The site on this target, a sigma-70 family RNA polymerase sigma factor, posed a problem of mixed chemistry: its helices presented leucines and aromatic rings interspersed with acidic and basic side chains. A binder had to cover the greasy parts while accommodating the charges. All structures and binding effects here are computed estimates that only experiments could confirm.

Target sequence: MAHEQPVDAAGFDAAVHAESGRLFAVAYSILRDVQEAEDAVQDTMEQAWHSWGALRDPSKRGAWLRQICVRRAIRSRRRLLPRLWLAESGTVQGQPASDPDPDLDRGYRRLTPQQRAVVTLHYEYGYTLDECASLIGCQPGTARSHLARALASLRKELNYG

Starting binder, a helical minibinder of 81 residues: MLLIFILFRQQKLFIKILLALAKDDDDIKEKLEELYKKAKKLKDEFEEKFDKGDDDDGELEKILKELKKIFEEAKKIFKKK

The two are predicted to dock like this:
Amino acid sequence: MAHEQPVDAAGFDAAVHAESGRLFAVAYSILRDVQEAEDAVQDTMEQAWHSWGALRDPSKRGAWLRQICVRRAIRSRRRLLPRLWLAESGTVQGQPASDPDPDLDRGYRRLTPQQRAVVTLHYEYGYTLDECASLIGCQPGTARSHLARALASLRKELNYG
Amino acid sequence: MLLIFILFRQQKLFIKILLALAKDDDDIKEKLEELYKKAKKLKDEFEEKFDKGDDDDGELEKILKELKKIFEEAKKIFKKK
Repeated sequence: MAHEQPVDAAGFDAAVHAESGRLFAVAYSILRDVQEAEDAVQDTMEQAWHSWGALRDPSKRGAWLRQICVRRAIRSRRRLLPRLWLAESGTVQGQPASDPDPDLDRGYRRLTPQQRAVVTLHYEYGYTLDECASLIGCQPGTARSHLARALASLRKELNYG
Repeated sequence: MLLIFILFRQQKLFIKILLALAKDDDDIKEKLEELYKKAKKLKDEFEEKFDKGDDDDGELEKILKELKKIFEEAKKIFKKK
């Protein structure tokens, strides 16, 4: 069936304007790469456009966009994770050598993408660990392990400083 | 501008993590909760100015600097054991 009119394009454009910065922040928290985070947001908006007319509750569009963005960021990176993780261990990827950093941000960057996602979703967005597992596509016990390992790693980073 | 959003969210999240890690010390928790409230107030102020289209980069940058100070104070409180 051909789509004859761009109905509600103004509503979609307004939602994009309202949400894009927040979607980028979530994607970057998971991916730790500006270009990949921009790509994830762009993919989210493309998927949302194709499903825009199917959304039944306009008040839930922001949360819906956030779910798409989280899944794009996590699932796309799963296949590339070992390479990115190795790059963060100080090999060549253009990360500059810098002062020793006791900063929590440095410790956060050393987490895996799944660990970063669970920490962000649980503490910033208030999802339960069962909800985090559903969003990430893992078992609830795995999500609990991600959080426990993330907190242990972050505690260790703070004790070195 | 996008990096400012990330920094804001990460620093607020940082204080929540410190609260989770300090759960056995009520004095540290109380001080960190005060800093979290300050950070939340700064976030609300930032978002209000940003939503109004207030493009005074100096004003928004001042708010970011205050948030960084709160972050450093929270780190010091946590490490004072």

The binder met the target mainly through its first helix, with help from its third. Each variant added one mutation to the incumbent, the best design so far, and was compared with it.

Taken alone, aspartate in place of the binder's Leu2 was predicted to bind about as tightly as the incumbent, which stayed. Leucine had rested on the target's Gly21 and Phe24, while aspartate found no lasting partner, suggesting that this contact at the helix tip was dispensable.

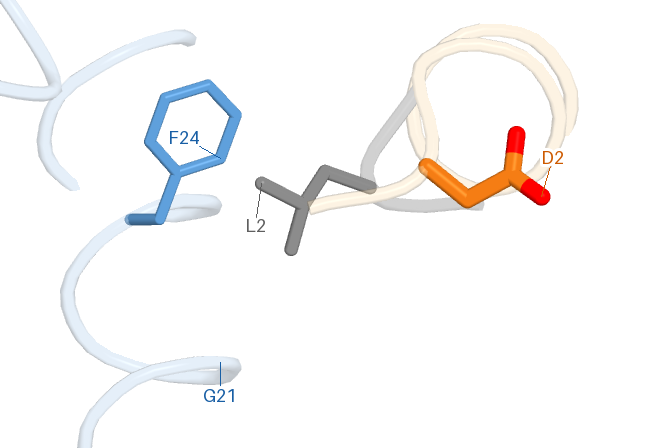
Aspartate in place of Leu2 near the target's Gly21 and Phe24, with the old side chain gray, the new one orange and target residues blue. Only one of the repeated predictions is pictured each time, with dashes for its possible hydrogen bonds; a bond that most other predictions lack is treated as absent in the text.

With glycine in place of Ala20, predicted affinity went down. This first-helix alanine had touched the target's Tyr123, and the variant could not be placed reliably. Glycine removes a methyl group and tends to destabilize helices, and either could have mattered.

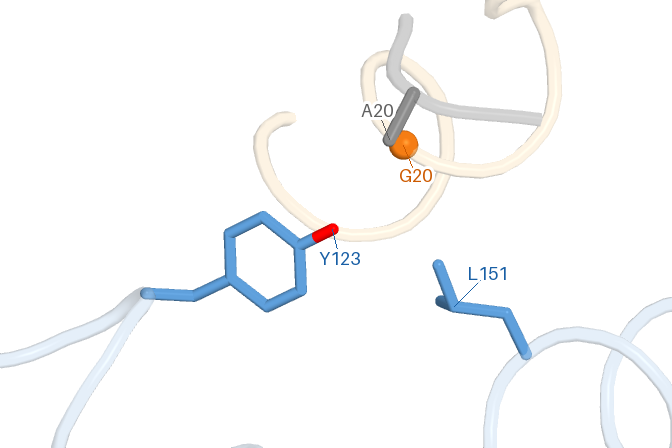
Glycine in place of Ala20, with the target's Tyr123 and Leu151.

With tyrosine in place of Phe14, the modelled complex seemed far more tightly bound. Midway along the first helix, phenylalanine had lain against the target's Leu104. Tyrosine kept that contact, added Asp105 and Tyr108, and hydrogen-bonded to Asp105. Its hydroxyl probably suited a spot where greasy surface met an acid. This variant became the incumbent.

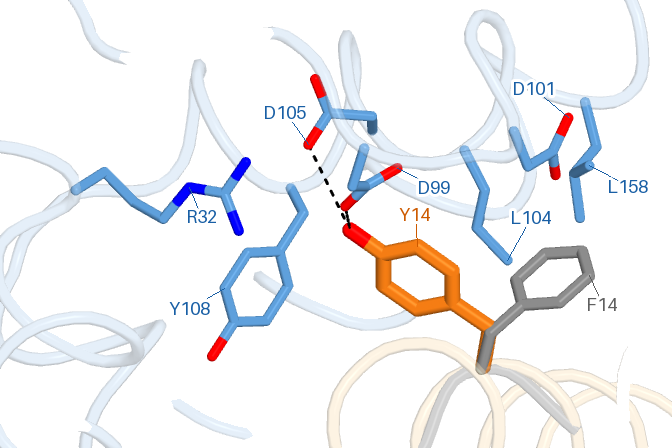
Tyrosine in place of Phe14, with target residues including Leu104, Asp105 and Tyr108.

The model suggested that arginine in place of Phe71 hindered recognition. From the third helix, phenylalanine had covered the target's Asp101 and Leu104. Arginine held neither, despite the acid on offer, so nonpolar cover seemed more useful here than positive charge.

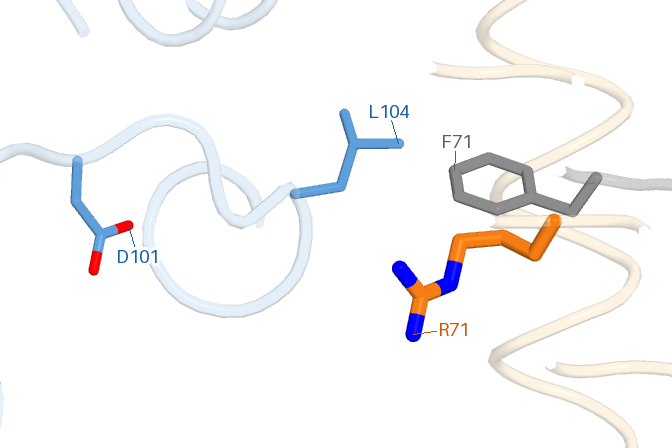
Arginine in place of Phe71, with the target's Asp101 and Leu104.

Valine in place of Ile6 was expected to bind about as well as the incumbent, and was not adopted. Both first-helix side chains nestled against the target's Phe24, Ala25 and Tyr28, so isoleucine's extra carbon apparently added little.

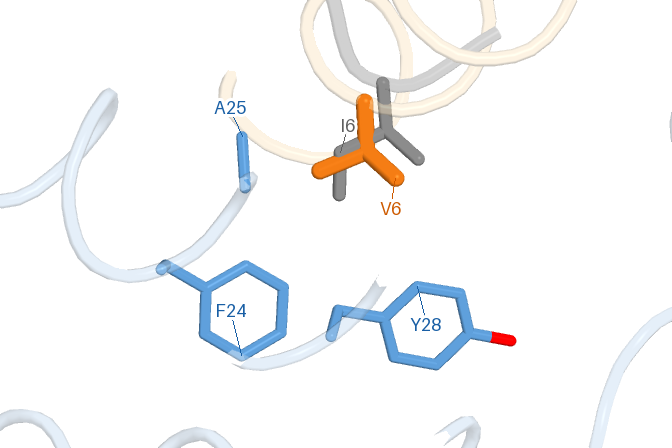
Valine in place of Ile6, with the target's Phe24, Ala25 and Tyr28.

Under phenylalanine in place of Gln10, computed affinity fell sharply. This first-helix glutamine had hydrogen-bonded to the target's Ser29 and Arg32. The variant had no trustworthy binding arrangement, plausibly because a bulky ring could not replace those bonds.

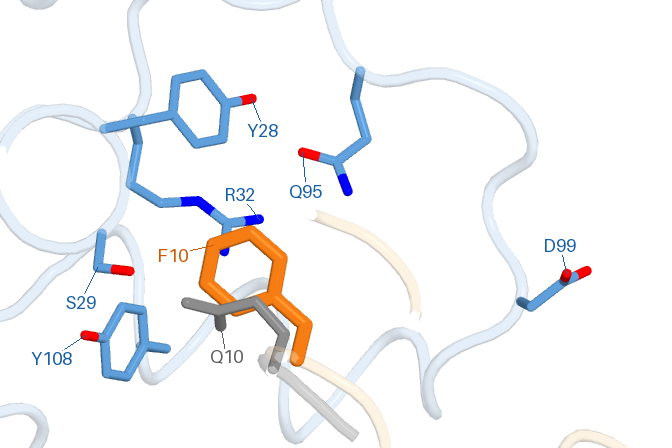
Phenylalanine in place of Gln10, with target residues including Ser29 and Arg32.

With valine in place of Leu2, the predicted complex seemed just as tightly bound, and the incumbent stood. Valine still reached the target's Phe24 but not Gly21. Like the earlier aspartate, it pointed to a tolerant position.

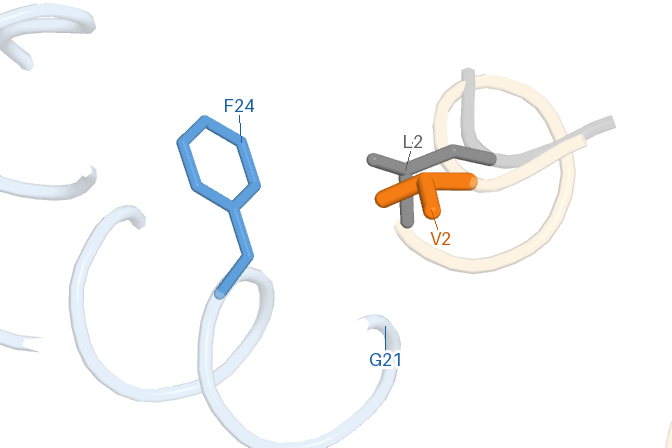
Valine in place of Leu2, with the target's Gly21 and Phe24.

Modelling indicated that serine in place of Arg9 impaired recognition. Arginine had stretched from the first helix to form a salt bridge with the target's Glu124 and a hydrogen bond with Tyr125. Short, neutral serine only grazed Ala25 and Glu124. The binder's Lys12 picked up a salt bridge to Glu124, apparently without making up the loss.

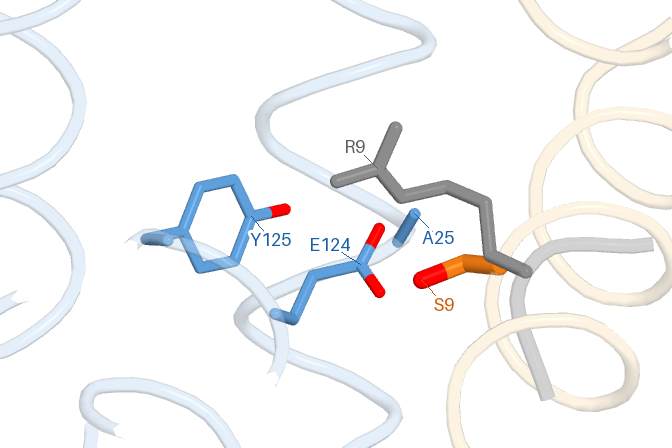
Serine in place of Arg9, with the target's Ala25, Glu124 and Tyr125.

On its own, tryptophan in place of Leu18 was predicted to bind less tightly. The first-helix leucine had met the target's Leu158, whereas tryptophan lay against Asp101 and Leu104. The binder's Leu2 and Phe5 also lost contacts, hinting that the large ring shifted the helix.

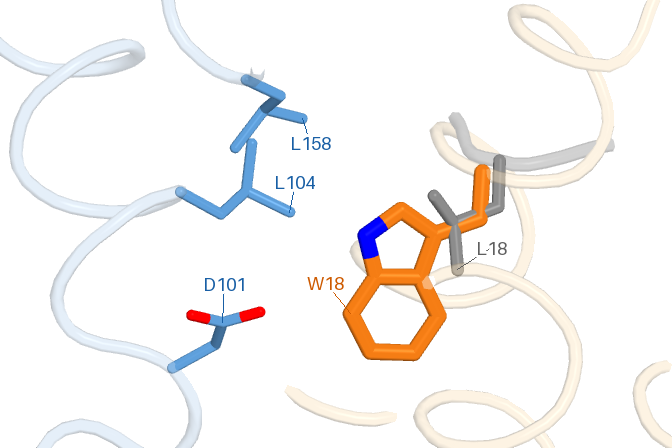
Tryptophan in place of Leu18, with the target's Asp101, Leu104 and Leu158.

With valine in place of Gln11, predicted affinity dropped steeply. Glutamine had only brushed the target's Pro100, and valine packed against it, so the local contacts did not explain the result. Losses at the binder's Leu2 and Phe5, earlier in the same helix, may have contributed.

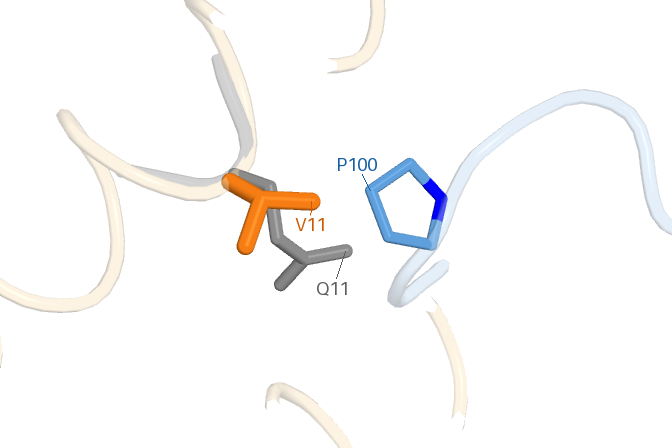
Valine in place of Gln11, with the target's Pro100.

With aspartate in place of Leu21, the modelled complex seemed far looser. At the end of the first helix, leucine had lain against the target's Leu151 and Arg155, with a backbone hydrogen bond to the latter. No dependable placement emerged for the variant. Burying a carboxylate among leucines was probably too costly, even beside an arginine.

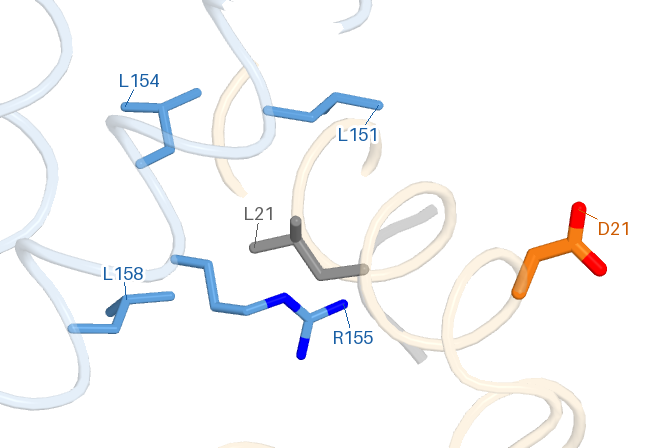
Aspartate in place of Leu21, overlaid on the earlier design's pose, with the target's Leu151, Leu154, Arg155 and Leu158.

The calculations suggested that tyrosine in place of Asp51 severely hindered recognition. This second-helix aspartate had formed a salt bridge with the target's Arg22. Tyrosine merely leaned on that arginine, and the binder's Glu47 lost its own bridge to it, so missing charge pairing was a likely factor.

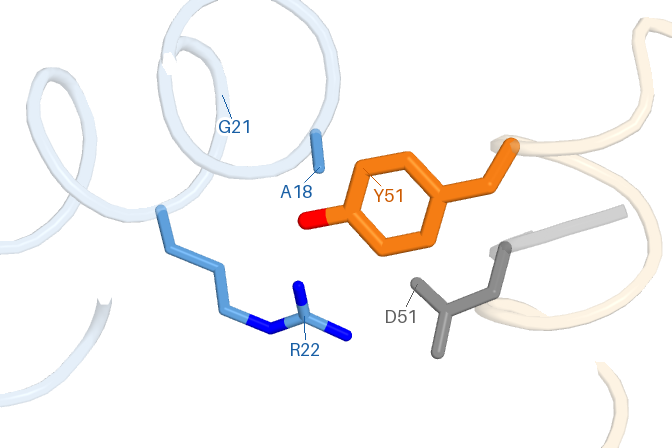
Tyrosine in place of Asp51, with the target's Ala18, Gly21 and Arg22.

Glutamate in place of Asp51 was expected to bind less tightly than the incumbent. The salt bridge to the target's Arg22 survived, but the binder's Arg9 now sat near that like charge. Together with the tyrosine result, this suggested that the position needed aspartate's short reach as well as its charge.

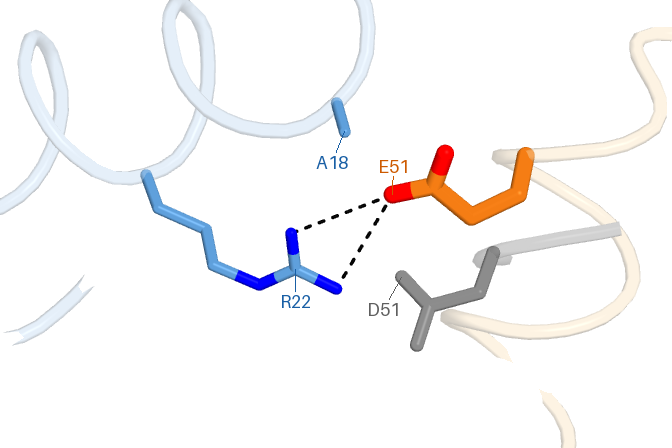
Glutamate in place of Asp51, with the target's Ala18 and Arg22.

Under tyrosine in place of Leu7, computed affinity went down heavily. Leucine had reached from the first helix to the target's loop at Asp99 and Pro100, while tyrosine made no persistent contact. The binder's Phe5 and Glu47 also let go of the target's Arg22, as though the ring had disturbed the wider fit.

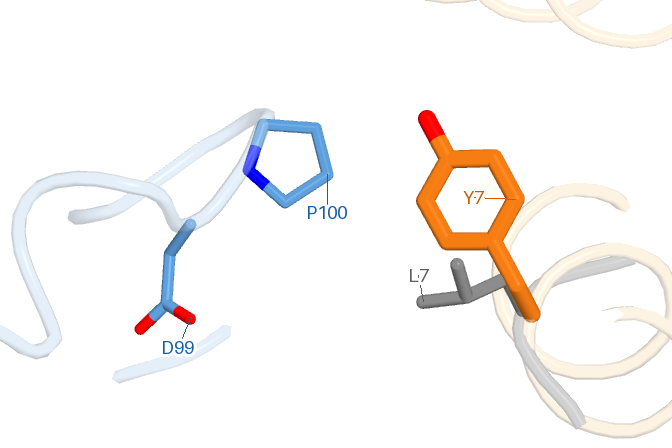
Tyrosine in place of Leu7, with the target's Asp99 and Pro100.

With alanine in place of Ile6, the predicted complex seemed more tightly bound, giving a new incumbent that retained Tyr14. Alanine still touched the target's Phe24, Ala25 and Tyr28. The binder's Gln10 now packed against the target's Ser29, and Tyr14 gained a hydrogen bond to Arg32. Since valine had made no difference, perhaps only a small, unbranched side chain let the helix settle better.

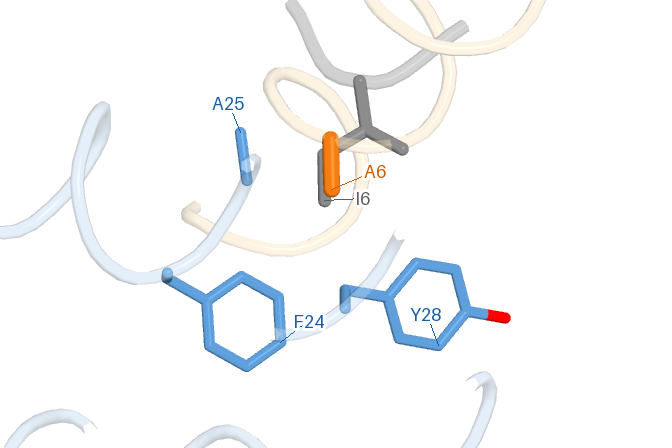
Alanine in place of Ile6, with the target's Phe24, Ala25 and Tyr28.

In the model, arginine in place of Lys68 left recognition essentially unaffected, and it was not kept. Both third-helix side chains only skimmed the target's Asp99. The binder's Tyr14 lost its bond to the target's Arg32 at no evident cost, so that bond was unlikely to explain alanine's benefit.

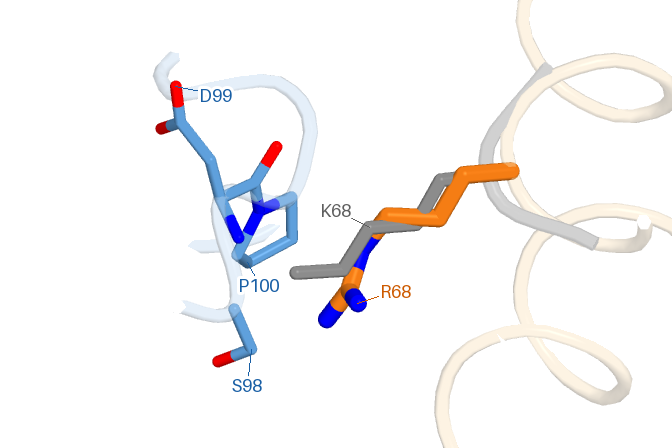
Arginine in place of Lys68, with the target's Ser98, Asp99 and Pro100.

Glutamate in place of Lys29 was predicted to bind about as tightly as the incumbent, which remained. Neither residue at this second-helix position engaged the target, probably explaining why charge reversal was tolerated.

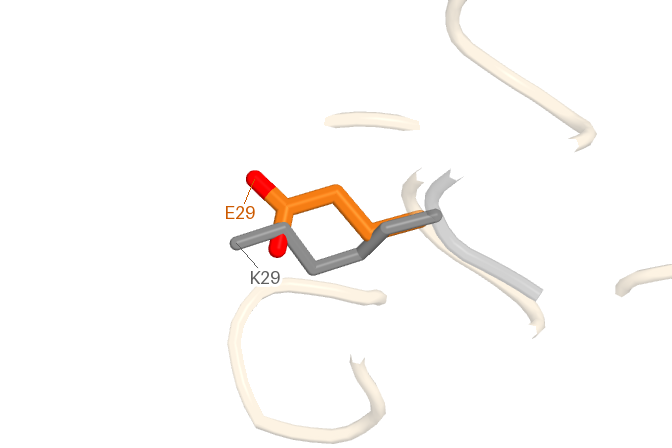
Glutamate in place of Lys29, with no target residue close enough to draw.

With asparagine in place of Lys79, computed affinity held steady, and lysine stayed. Near the end of the third helix, lysine had formed a salt bridge with the target's Asp103 and touched Leu158. Asparagine did neither, suggesting that these peripheral contacts were worth little.

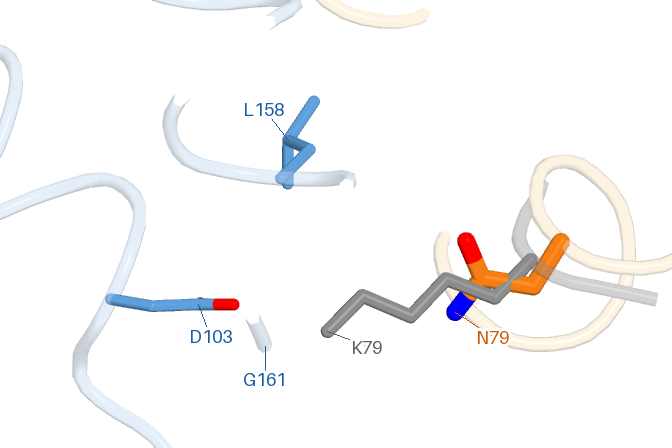
Asparagine in place of Lys79, with the target's Asp103, Leu158 and Gly161.

The best design overall carried tyrosine in place of Phe14 and alanine in place of Ile6. It had a confidently modelled interface and was predicted to bind far better than the starting binder.

Final binder: MLLIFALFRQQKLYIKILLALAKDDDDIKEKLEELYKKAKKLKDEFEEKFDKGDDDDGELEKILKELKKIFEEAKKIFKKK

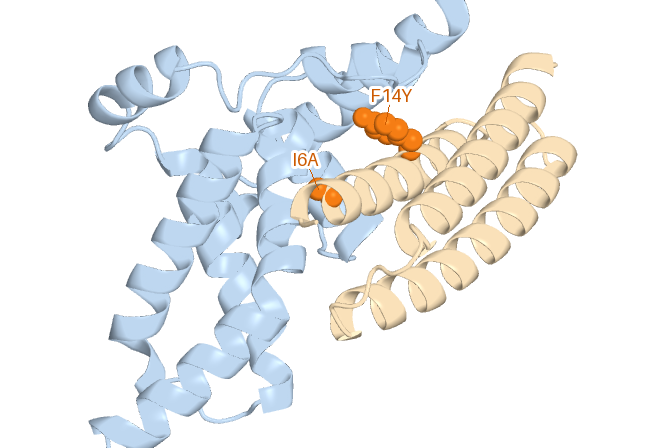
The final complex, with the target pale blue, the binder pale orange and the side chains that differ from the start as orange spheres.

For this target, the predictions favored a first helix with nonpolar side chains matched in size to their partners: Ala6 against the target's Phe24, Ala25 and Tyr28, Leu7 toward its loop, Leu18 at Leu158, Ala20 at Tyr123 and Leu21 at Leu151. The binder's Phe71 added useful cover over the target's Leu104. Its Leu13 and Ile17 contacted the target's Val119 but were never varied.

The favored polar groups were the binder's Tyr14 at the target's Asp105, Gln10 at Ser29, Arg9 at Glu124 and Asp51 at Arg22, with Gln11 also best retained. Binder positions 2, 29, 68 and 79 tolerated the mutations tried. The predictions argued against large rings at 7, 10, 18 and 51, charge at 21 and 71, serine at 9, valine at 11, glycine at 20, and even a longer acid at 51.